Target, Gp59: MSFEHLNRAMREQFPPTAKVILIFLARLADEQGNCDPSIDAIAEFASVTRVTVSSTLRTLEEAGALRITRRPGHLSAYRLTLGRAS

Starting antibody Fv: VH: QVELVQSGAEVKKPGESLKISCKGSGYTSTLYLIGWVRQAPGKGLEWMGIIFPFFSDTRYSPSFQGQVTISADKSISTAYLQWSSLKASDTAMYYCARTEDGDLSLGFAYWGQGTLVTVSS VL: DIALTQPASVSGSPGQSITISCTGTSSDIGGGDYVSWYQQHPGKAPKLMIYEVSKRPSGVSNRFSGSKSGNTASLTISGLQAEDEADYYCSSLDVSLNQVVFGGGTKLTVL

The two are predicted to dock like this:
Amino acid sequence: MSFEHLNRAMREQFPPTAKVILIFLARLADEQGNCDPSIDAIAEFASVTRVTVSSTLRTLEEAGALRITRRPGHLSAYRLTLGRAS
Amino acid sequence: QVELVQSGAEVKKPGESLKISCKGSGYTSTLYLIGWVRQAPGKGLEWMGIIFPFFSDTRYSPSFQGQVTISADKSISTAYLQWSSLKASDTAMYYCARTEDGDLSLGFAYWGQGTLVTVSS
Amino acid sequence: DIALTQPASVSGSPGQSITISCTGTSSDIGGGDYVSWYQQHPGKAPKLMIYEVSKRPSGVSNRFSGSKSGNTASLTISGLQAEDEADYYCSSLDVSLNQVVFGGGTKLTVL
């Protein structure tokens, strides 16, 4: 659990499903924001279909909230990319 | 309004176990953090660890990792701090504290009244 | 590891302004906007006075203000009053170590 990434996720004004998924990823992320949960784990947590998870993750990537790295034969990797300038 | 009520003062002997509680009321959100803070007599505040009850996820200060157990029962809005074997150096005031939500930059807005733990022969 | 350094004591007269410093590192105070300030009267639980460097919770007087520059945070109390006499603690997240850190505390005396 990374407090910094969790804090950033909590502040975002995404729709409920997207925000819940983002908070779940922030819970799993290391200090660099990296995590790799399965689509099924995300779908189970958010109580939505795998299709909804995939489309929501794409929306979050387009908004700059995360980056998706697809790895053939392996789980996709996610990096949380929400920044906070001070 | 949010209130945190801690269990009463404890007088214990070295080697005994102890579990103290922090019961919350007035919560309007399920996404919050509960921290435990130690204050030895005449000393400052020390962060012991934090729990995110929604996930049952914990993070301990390195100084307290393996020394205590932090847990929660979100069905009754209660967090716990537990020792398996108390030492005389565990004599301190113990506070629970809560953030407004899971955003730690909001600080610990709500504090329990403290639980005094005295460990002596 | 992380050490937030505060002066041991500060004093001022009623009506004056005083400032309490809190110095850390680029990984804590300098690493983000996680600075909080707590007031503690003898025998009482701490009270949140400032969060997110400079924001006041509801019910906290605007005589209390916070700021930071580089790795040093500051709590300023204007129009000093007798009830402001207390211990004051700064706190921050260390973003590199993912830990909460407190300062050692400052005793404010109102003369």

The site on Gp59 is mostly helical. Target F3, L6, M10, I23, F24 and F45 offer hydrophobic surface, E4, N7, R8, R11 and R27 add polar and charged groups, and loops contribute M1, S2 and E31. Antibody residues are marked heavy or light and numbered sequentially along each chain. All complexes here are modeled, so structures and binding outcomes alike are predictions rather than measurements. Each variant is built on, and compared with, the best design so far, called the template.

## Heavy I50Y + F54Y

Problem: In CDR-H2, heavy I50 rests against target F3, and heavy F54 against target F45. What happens when both become tyrosine?

Solution: Predicted affinity decreases, and the starting design remains the template. The variant has no reliable pose. Hydroxyls may suit these nonpolar contacts poorly, but neither change is tested alone.

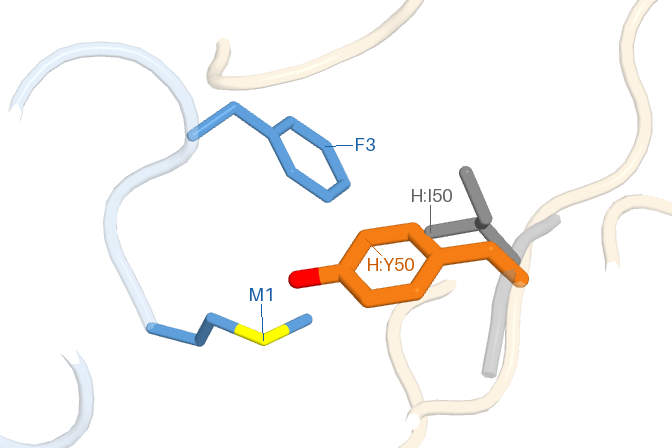
Heavy I50Y overlaid on the template's pose, with the old side chain gray, the new one orange, and target M1 and F3 blue. In every panel, a dashed line is a polar contact in that particular model; the description keeps to bonds found in a majority of the models.

## Light N98V

Problem: Light N98, in CDR-L3, hydrogen-bonds to the backbone of target M1 and F3 and touches target F3 and E31. How does valine compare?

Solution: Computed binding goes down. The variant cannot be placed confidently, but valine has no amide to make those hydrogen bonds, a likely cause.

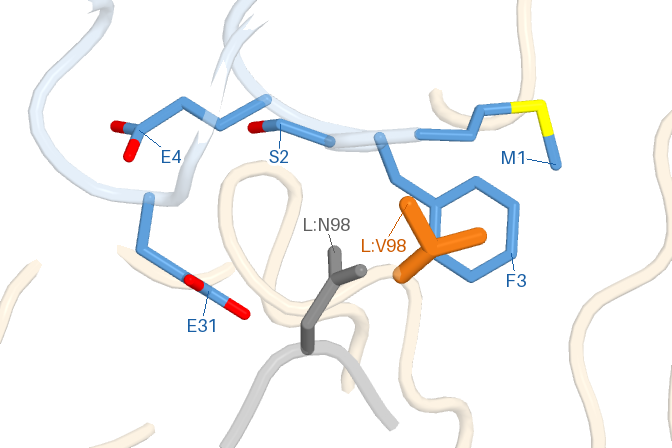
Light N98V overlaid on the template's pose, near target M1, F3 and E31.

## Heavy L33W

Problem: Heavy L33, in CDR-H1, makes no consistent contact with the target. What does a much larger tryptophan do?

Solution: The change is expected to enhance affinity and enters the template. Heavy W33 reaches target F3 and L6, probably filling space that leucine leaves empty. Heavy L31 and F54 also meet target I23, while some contacts with target M1, E4 and E31 lapse.

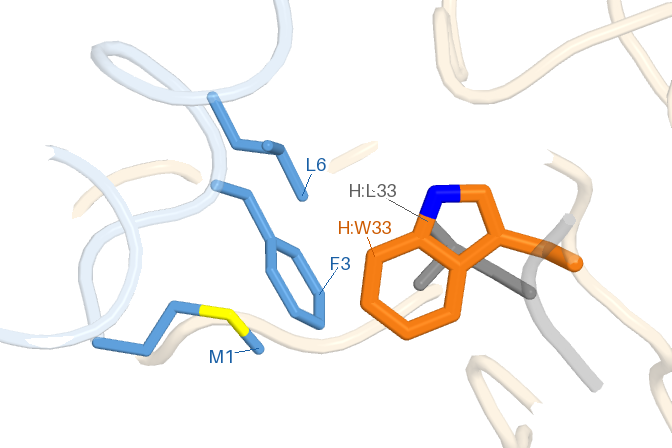
Heavy L33W with target M1, F3 and L6.

## Heavy F52W + G102D

Problem: Heavy F52 lies against target L6, while heavy G102, in CDR-H3, grazes target N7 and M10. What follows from enlarging both?

Solution: Predicted affinity decreases sharply, and no trustworthy pose emerges. Tryptophan may crowd the site, or aspartate may disturb a loop that needs glycine's flexibility.

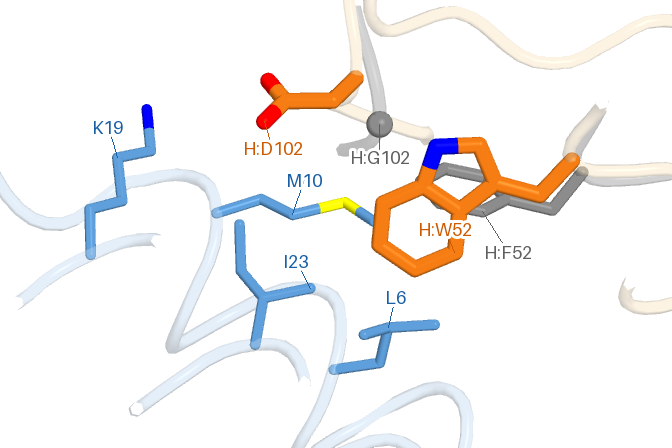
Heavy F52W + G102D with target L6, M10, K19 and I23.

## Heavy F55I + light Q99A

Problem: Heavy F55 nestles among target I23, F24, R27 and F45, whereas light Q99 only brushes target F3. How do smaller side chains fare?

Solution: Computed binding goes down steeply, leaving the pose uncertain. Losing the well-surrounded ring seems the likelier cause, although the changes are not separated.

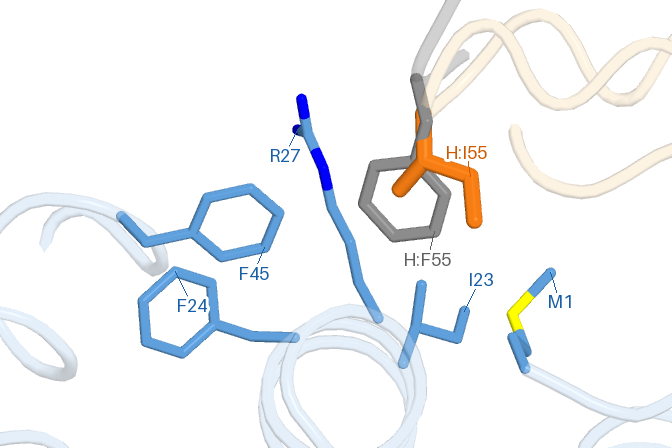
Heavy F55I with target I23, F24, R27 and F45.

## Heavy F54K + light N98L

Problem: Heavy F54 contacts target I23 and F45, and light N98 bonds to the backbone of target M1 and F3. What if the first becomes charged and the second nonpolar?

Solution: The pair is expected to reduce affinity greatly. Without a dependable pose, chemistry suggests two costs: lysine brings charge to a hydrophobic patch, and leucine, like valine, lacks the amide.

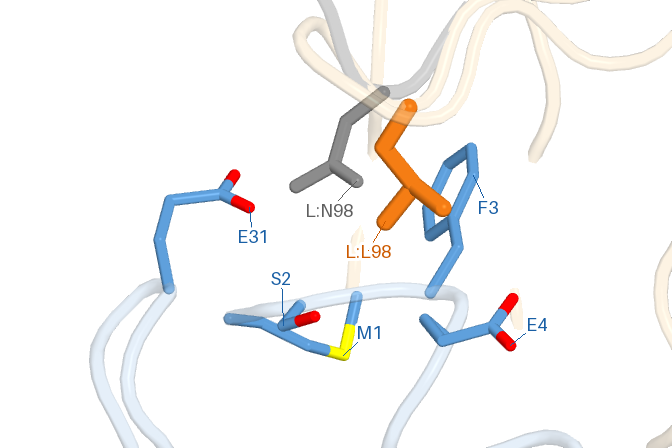
Light N98L overlaid on the template's pose, near target M1, F3 and E31.

## Light L93Y

Problem: Light L93, in CDR-L3, leans on target F3. What does tyrosine do here?

Solution: Predicted affinity decreases, so the template keeps leucine. The larger ring may fit these surroundings poorly, but the pose is too uncertain to tell.

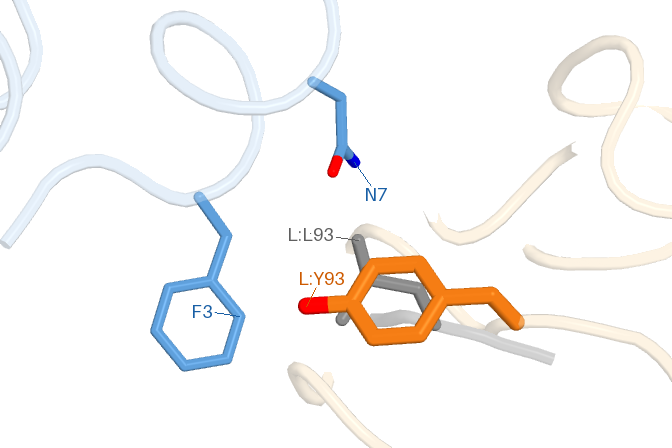
Light L93Y with target F3 and N7.

## Heavy D57E + D101P

Problem: Heavy D57 touches target M1 and forms a salt bridge with target R27, while heavy D101 contacts target M10. What comes of a longer acid and a rigid proline?

Solution: Computed binding goes up, and both changes join the template. Heavy E57 keeps the same partners, and heavy P101 has no lasting contact. New hydrogen bonds link heavy W33 to target N7 and the heavy G102 backbone to target R11, while packing is gained and lost elsewhere. Proline may favorably shape CDR-H3, though neither change can be credited alone.

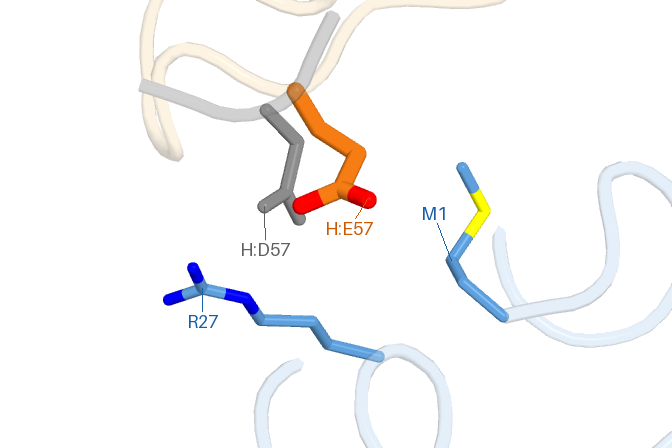
Heavy D57E with target M1 and R27.

## Light K55E

Problem: Light K55, in CDR-L2, sits near target R11, and both are positive. What does reversing the antibody's charge do?

Solution: Predicted affinity decreases markedly. Light E55 finds no stable target partner. Heavy D103 gains a salt bridge to target R11, but heavy G102 loses its bond there, and heavy L104 leaves target R8 and R11. This rearrangement may cost more than relieving the repulsion saves.

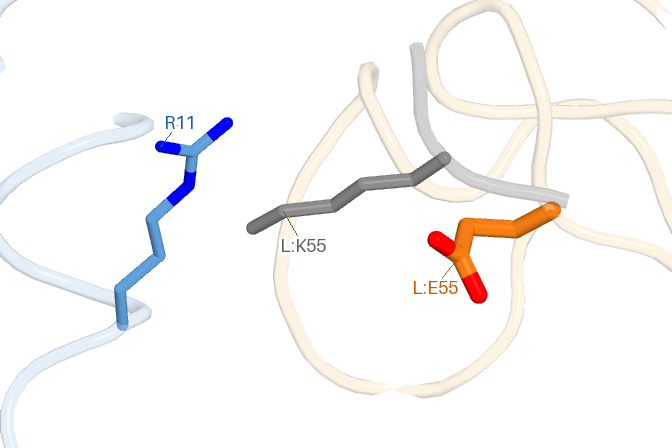
Light K55E with target R11.

## Heavy E57V

Problem: Heavy E57 touches target M1 and pairs with the charge of target R27. How does an uncharged valine compare?

Solution: Computed binding is about level, and the template keeps glutamate. Heavy V57 still touches both residues, suggesting that the salt bridge adds little or that nonpolar contact replaces it.

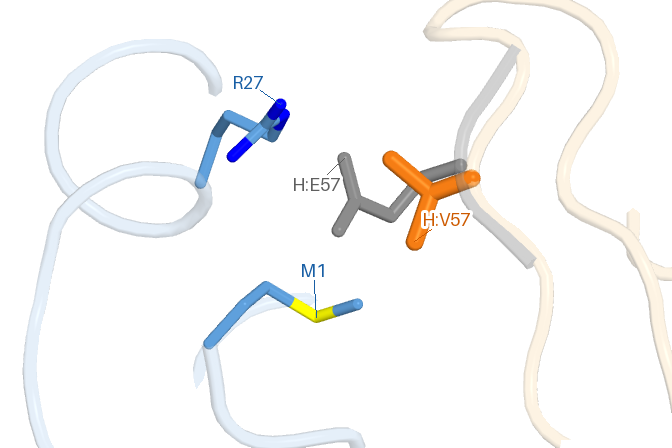
Heavy E57V with target M1 and R27.

## Heavy W33Q + light Q99M

Problem: Heavy W33 now covers target M1, F3 and L6 and hydrogen-bonds to target N7. Light Q99 skims target F3. What happens with glutamine and methionine in their places?

Solution: Together they are expected to reduce affinity severely, and the pose is unresolved. Glutamine can form hydrogen bonds but probably cannot replace the broad ring; methionine may also contribute.

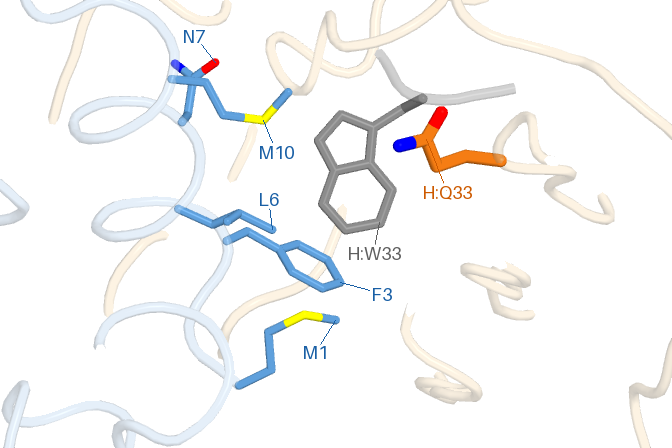
Heavy W33Q with target M1, F3, L6 and N7.

## Heavy W33A

Problem: What if only heavy W33 changes, trading the ring that meets target M1, F3, L6 and N7 for alanine?

Solution: Computed binding goes down sharply, with no credible pose. This isolates the position and supports the inference that leucine, glutamine and alanine all supply too little surface.

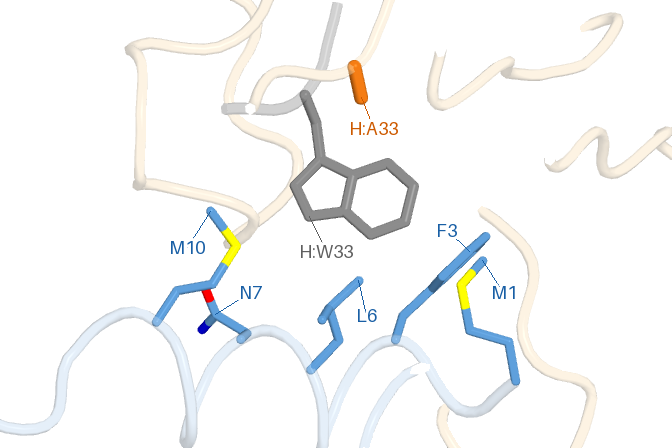
Heavy W33A with target M1, F3, L6 and N7.

## Light G32R + L93Y

Problem: Light G32, in CDR-L1, has no regular target contact, and light L93 touches target F3. How do arginine and tyrosine fare together?

Solution: Predicted affinity increases, making this the template. Light R32 forms a salt bridge with target E4, despite lying near the positive target R8. Light Y93 contacts target F3 and E4 and hydrogen-bonds to the latter's backbone, while heavy W33 releases target M1. Tyrosine alone was unfavorable earlier, so its effect may depend on the arginine or the intervening heavy changes, or arginine may simply outweigh it.

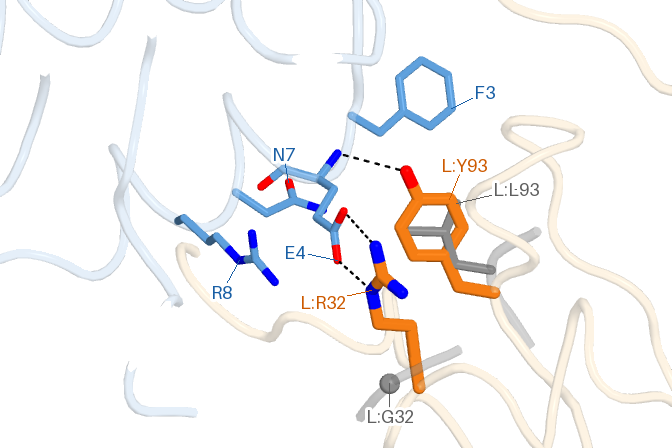
Light G32R + L93Y with target F3, E4, N7 and R8.

## Heavy F55Y

Problem: Heavy F55 sits against target I23, R27 and F45. What does adding a hydroxyl do?

Solution: It is expected to reduce affinity substantially. Heavy Y55 retains those contacts and even hydrogen-bonds to the backbone of target I23 and F24. Heavy E57 loses its salt bridge, but that seemed dispensable with valine, so the contacts explain little. Burying the hydroxyl may cost more than its bonds repay.

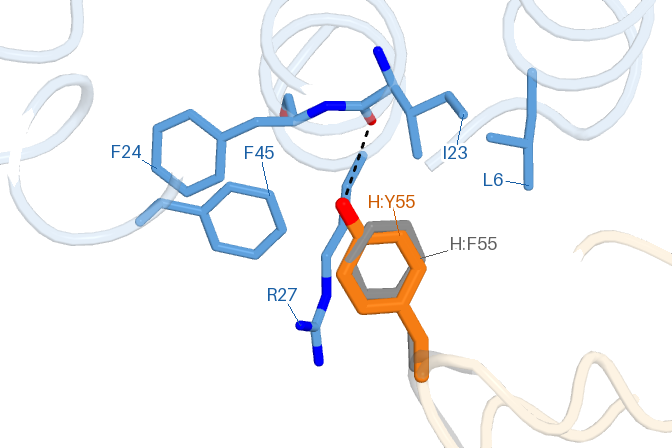
Heavy F55Y with target I23, F24, R27 and F45.

## Light S96I + N98S

Problem: Light S96 scarcely reaches target E31, while light N98 bonds to the backbone of target M1 and F3. What do isoleucine and serine bring?

Solution: Computed binding goes down. Neither new residue holds a contact, and light Y93 and V95 each lose an interaction with target E4. Serine is polar but perhaps too short to replace asparagine, though isoleucine may share the blame.

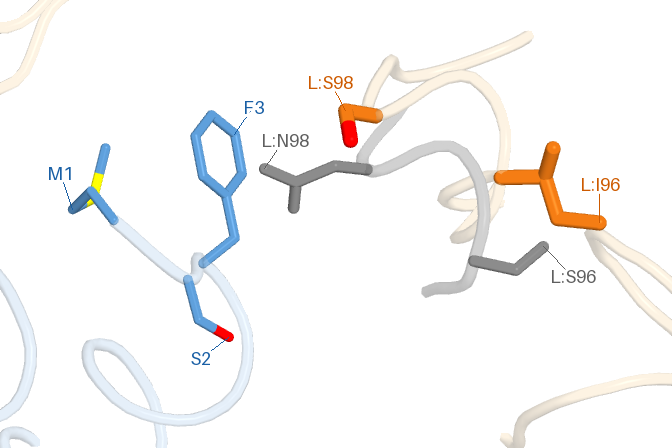
Light S96I + N98S with target M1, S2 and F3.

## Heavy D103N + L104V

Problem: In CDR-H3, heavy D103 lightly touches target N7, and heavy L104 lies along target N7, R8 and R11. What follows from neutralizing one and shortening the other?

Solution: Predicted affinity decreases greatly. Heavy V104 keeps the same neighbors, and heavy N103 has no consistent target partner. Target E4 gains packing from light R32 but loses its bond to light Y93 and its contact with light V95. Lost charge or looser packing may matter, though the contacts hardly explain so large a drop.

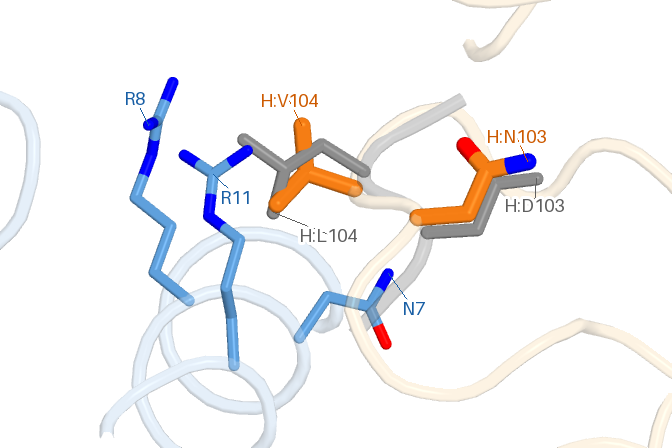
Heavy D103N + L104V with target N7, R8 and R11.

## Light Y34H

Problem: Light Y34, in CDR-L1, both touches and hydrogen-bonds to target E4. How does histidine compare?

Solution: The change is expected to reduce affinity. Light H34 still touches target E4 but makes no hydrogen bond, and light Y93 and V95 lose hold of that residue. Tyrosine's longer reach probably supports the whole cluster.

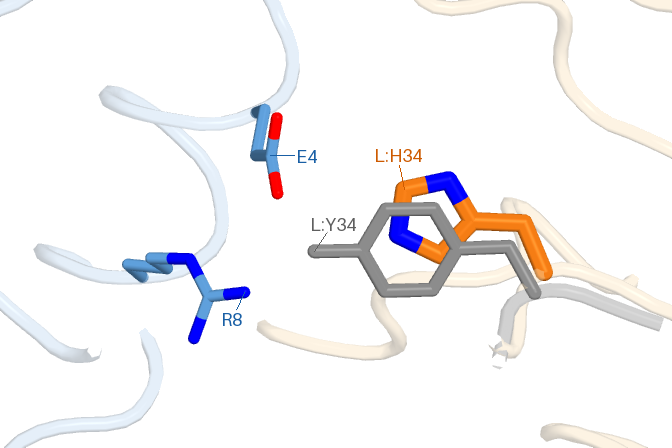
Light Y34H with target E4 and R8.

## What Gp59 wants from a binder

The best design carries heavy L33W + D57E + D101P and light G32R + L93Y. Its predicted affinity increases greatly over the start, with moderate confidence in the modeled interface.

Final design: VH: QVELVQSGAEVKKPGESLKISCKGSGYTSTLYWIGWVRQAPGKGLEWMGIIFPFFSETRYSPSFQGQVTISADKSISTAYLQWSSLKASDTAMYYCARTEPGDLSLGFAYWGQGTLVTVSS VL: DIALTQPASVSGSPGQSITISCTGTSSDIGGRDYVSWYQQHPGKAPKLMIYEVSKRPSGVSNRFSGSKSGNTASLTISGLQAEDEADYYCSSYDVSLNQVVFGGGTKLTVL

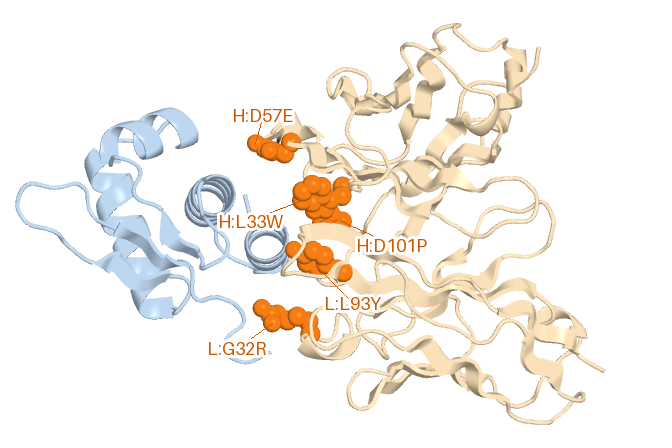
The final complex, with the target pale blue, the antibody pale orange and side chains that differ from the start as orange spheres.

The predictions favor an aromatic core, with tryptophan at heavy 33 against target F3 and L6, and phenylalanine at heavy 55 against target I23, R27 and F45. Phenylalanine also seems worth keeping at heavy 52 and 54, although that evidence comes from paired changes.

Around this core, they favor asparagine at light 98 for the target's N-terminal backbone, and tyrosine at light 34 plus the light R32 and Y93 pair around target E4. Near target R11, they prefer a CDR-H3 with heavy P101, G102, D103 and L104, none of them tested singly. Heavy 57 accepts either glutamate or valine.

They argue against shrinking heavy 33, adding a hydroxyl at heavy 55, removing the amide at light 98 and placing glutamate at light 55. An extra hydrogen bond or a seemingly better charge match does not by itself ensure higher predicted affinity at this site.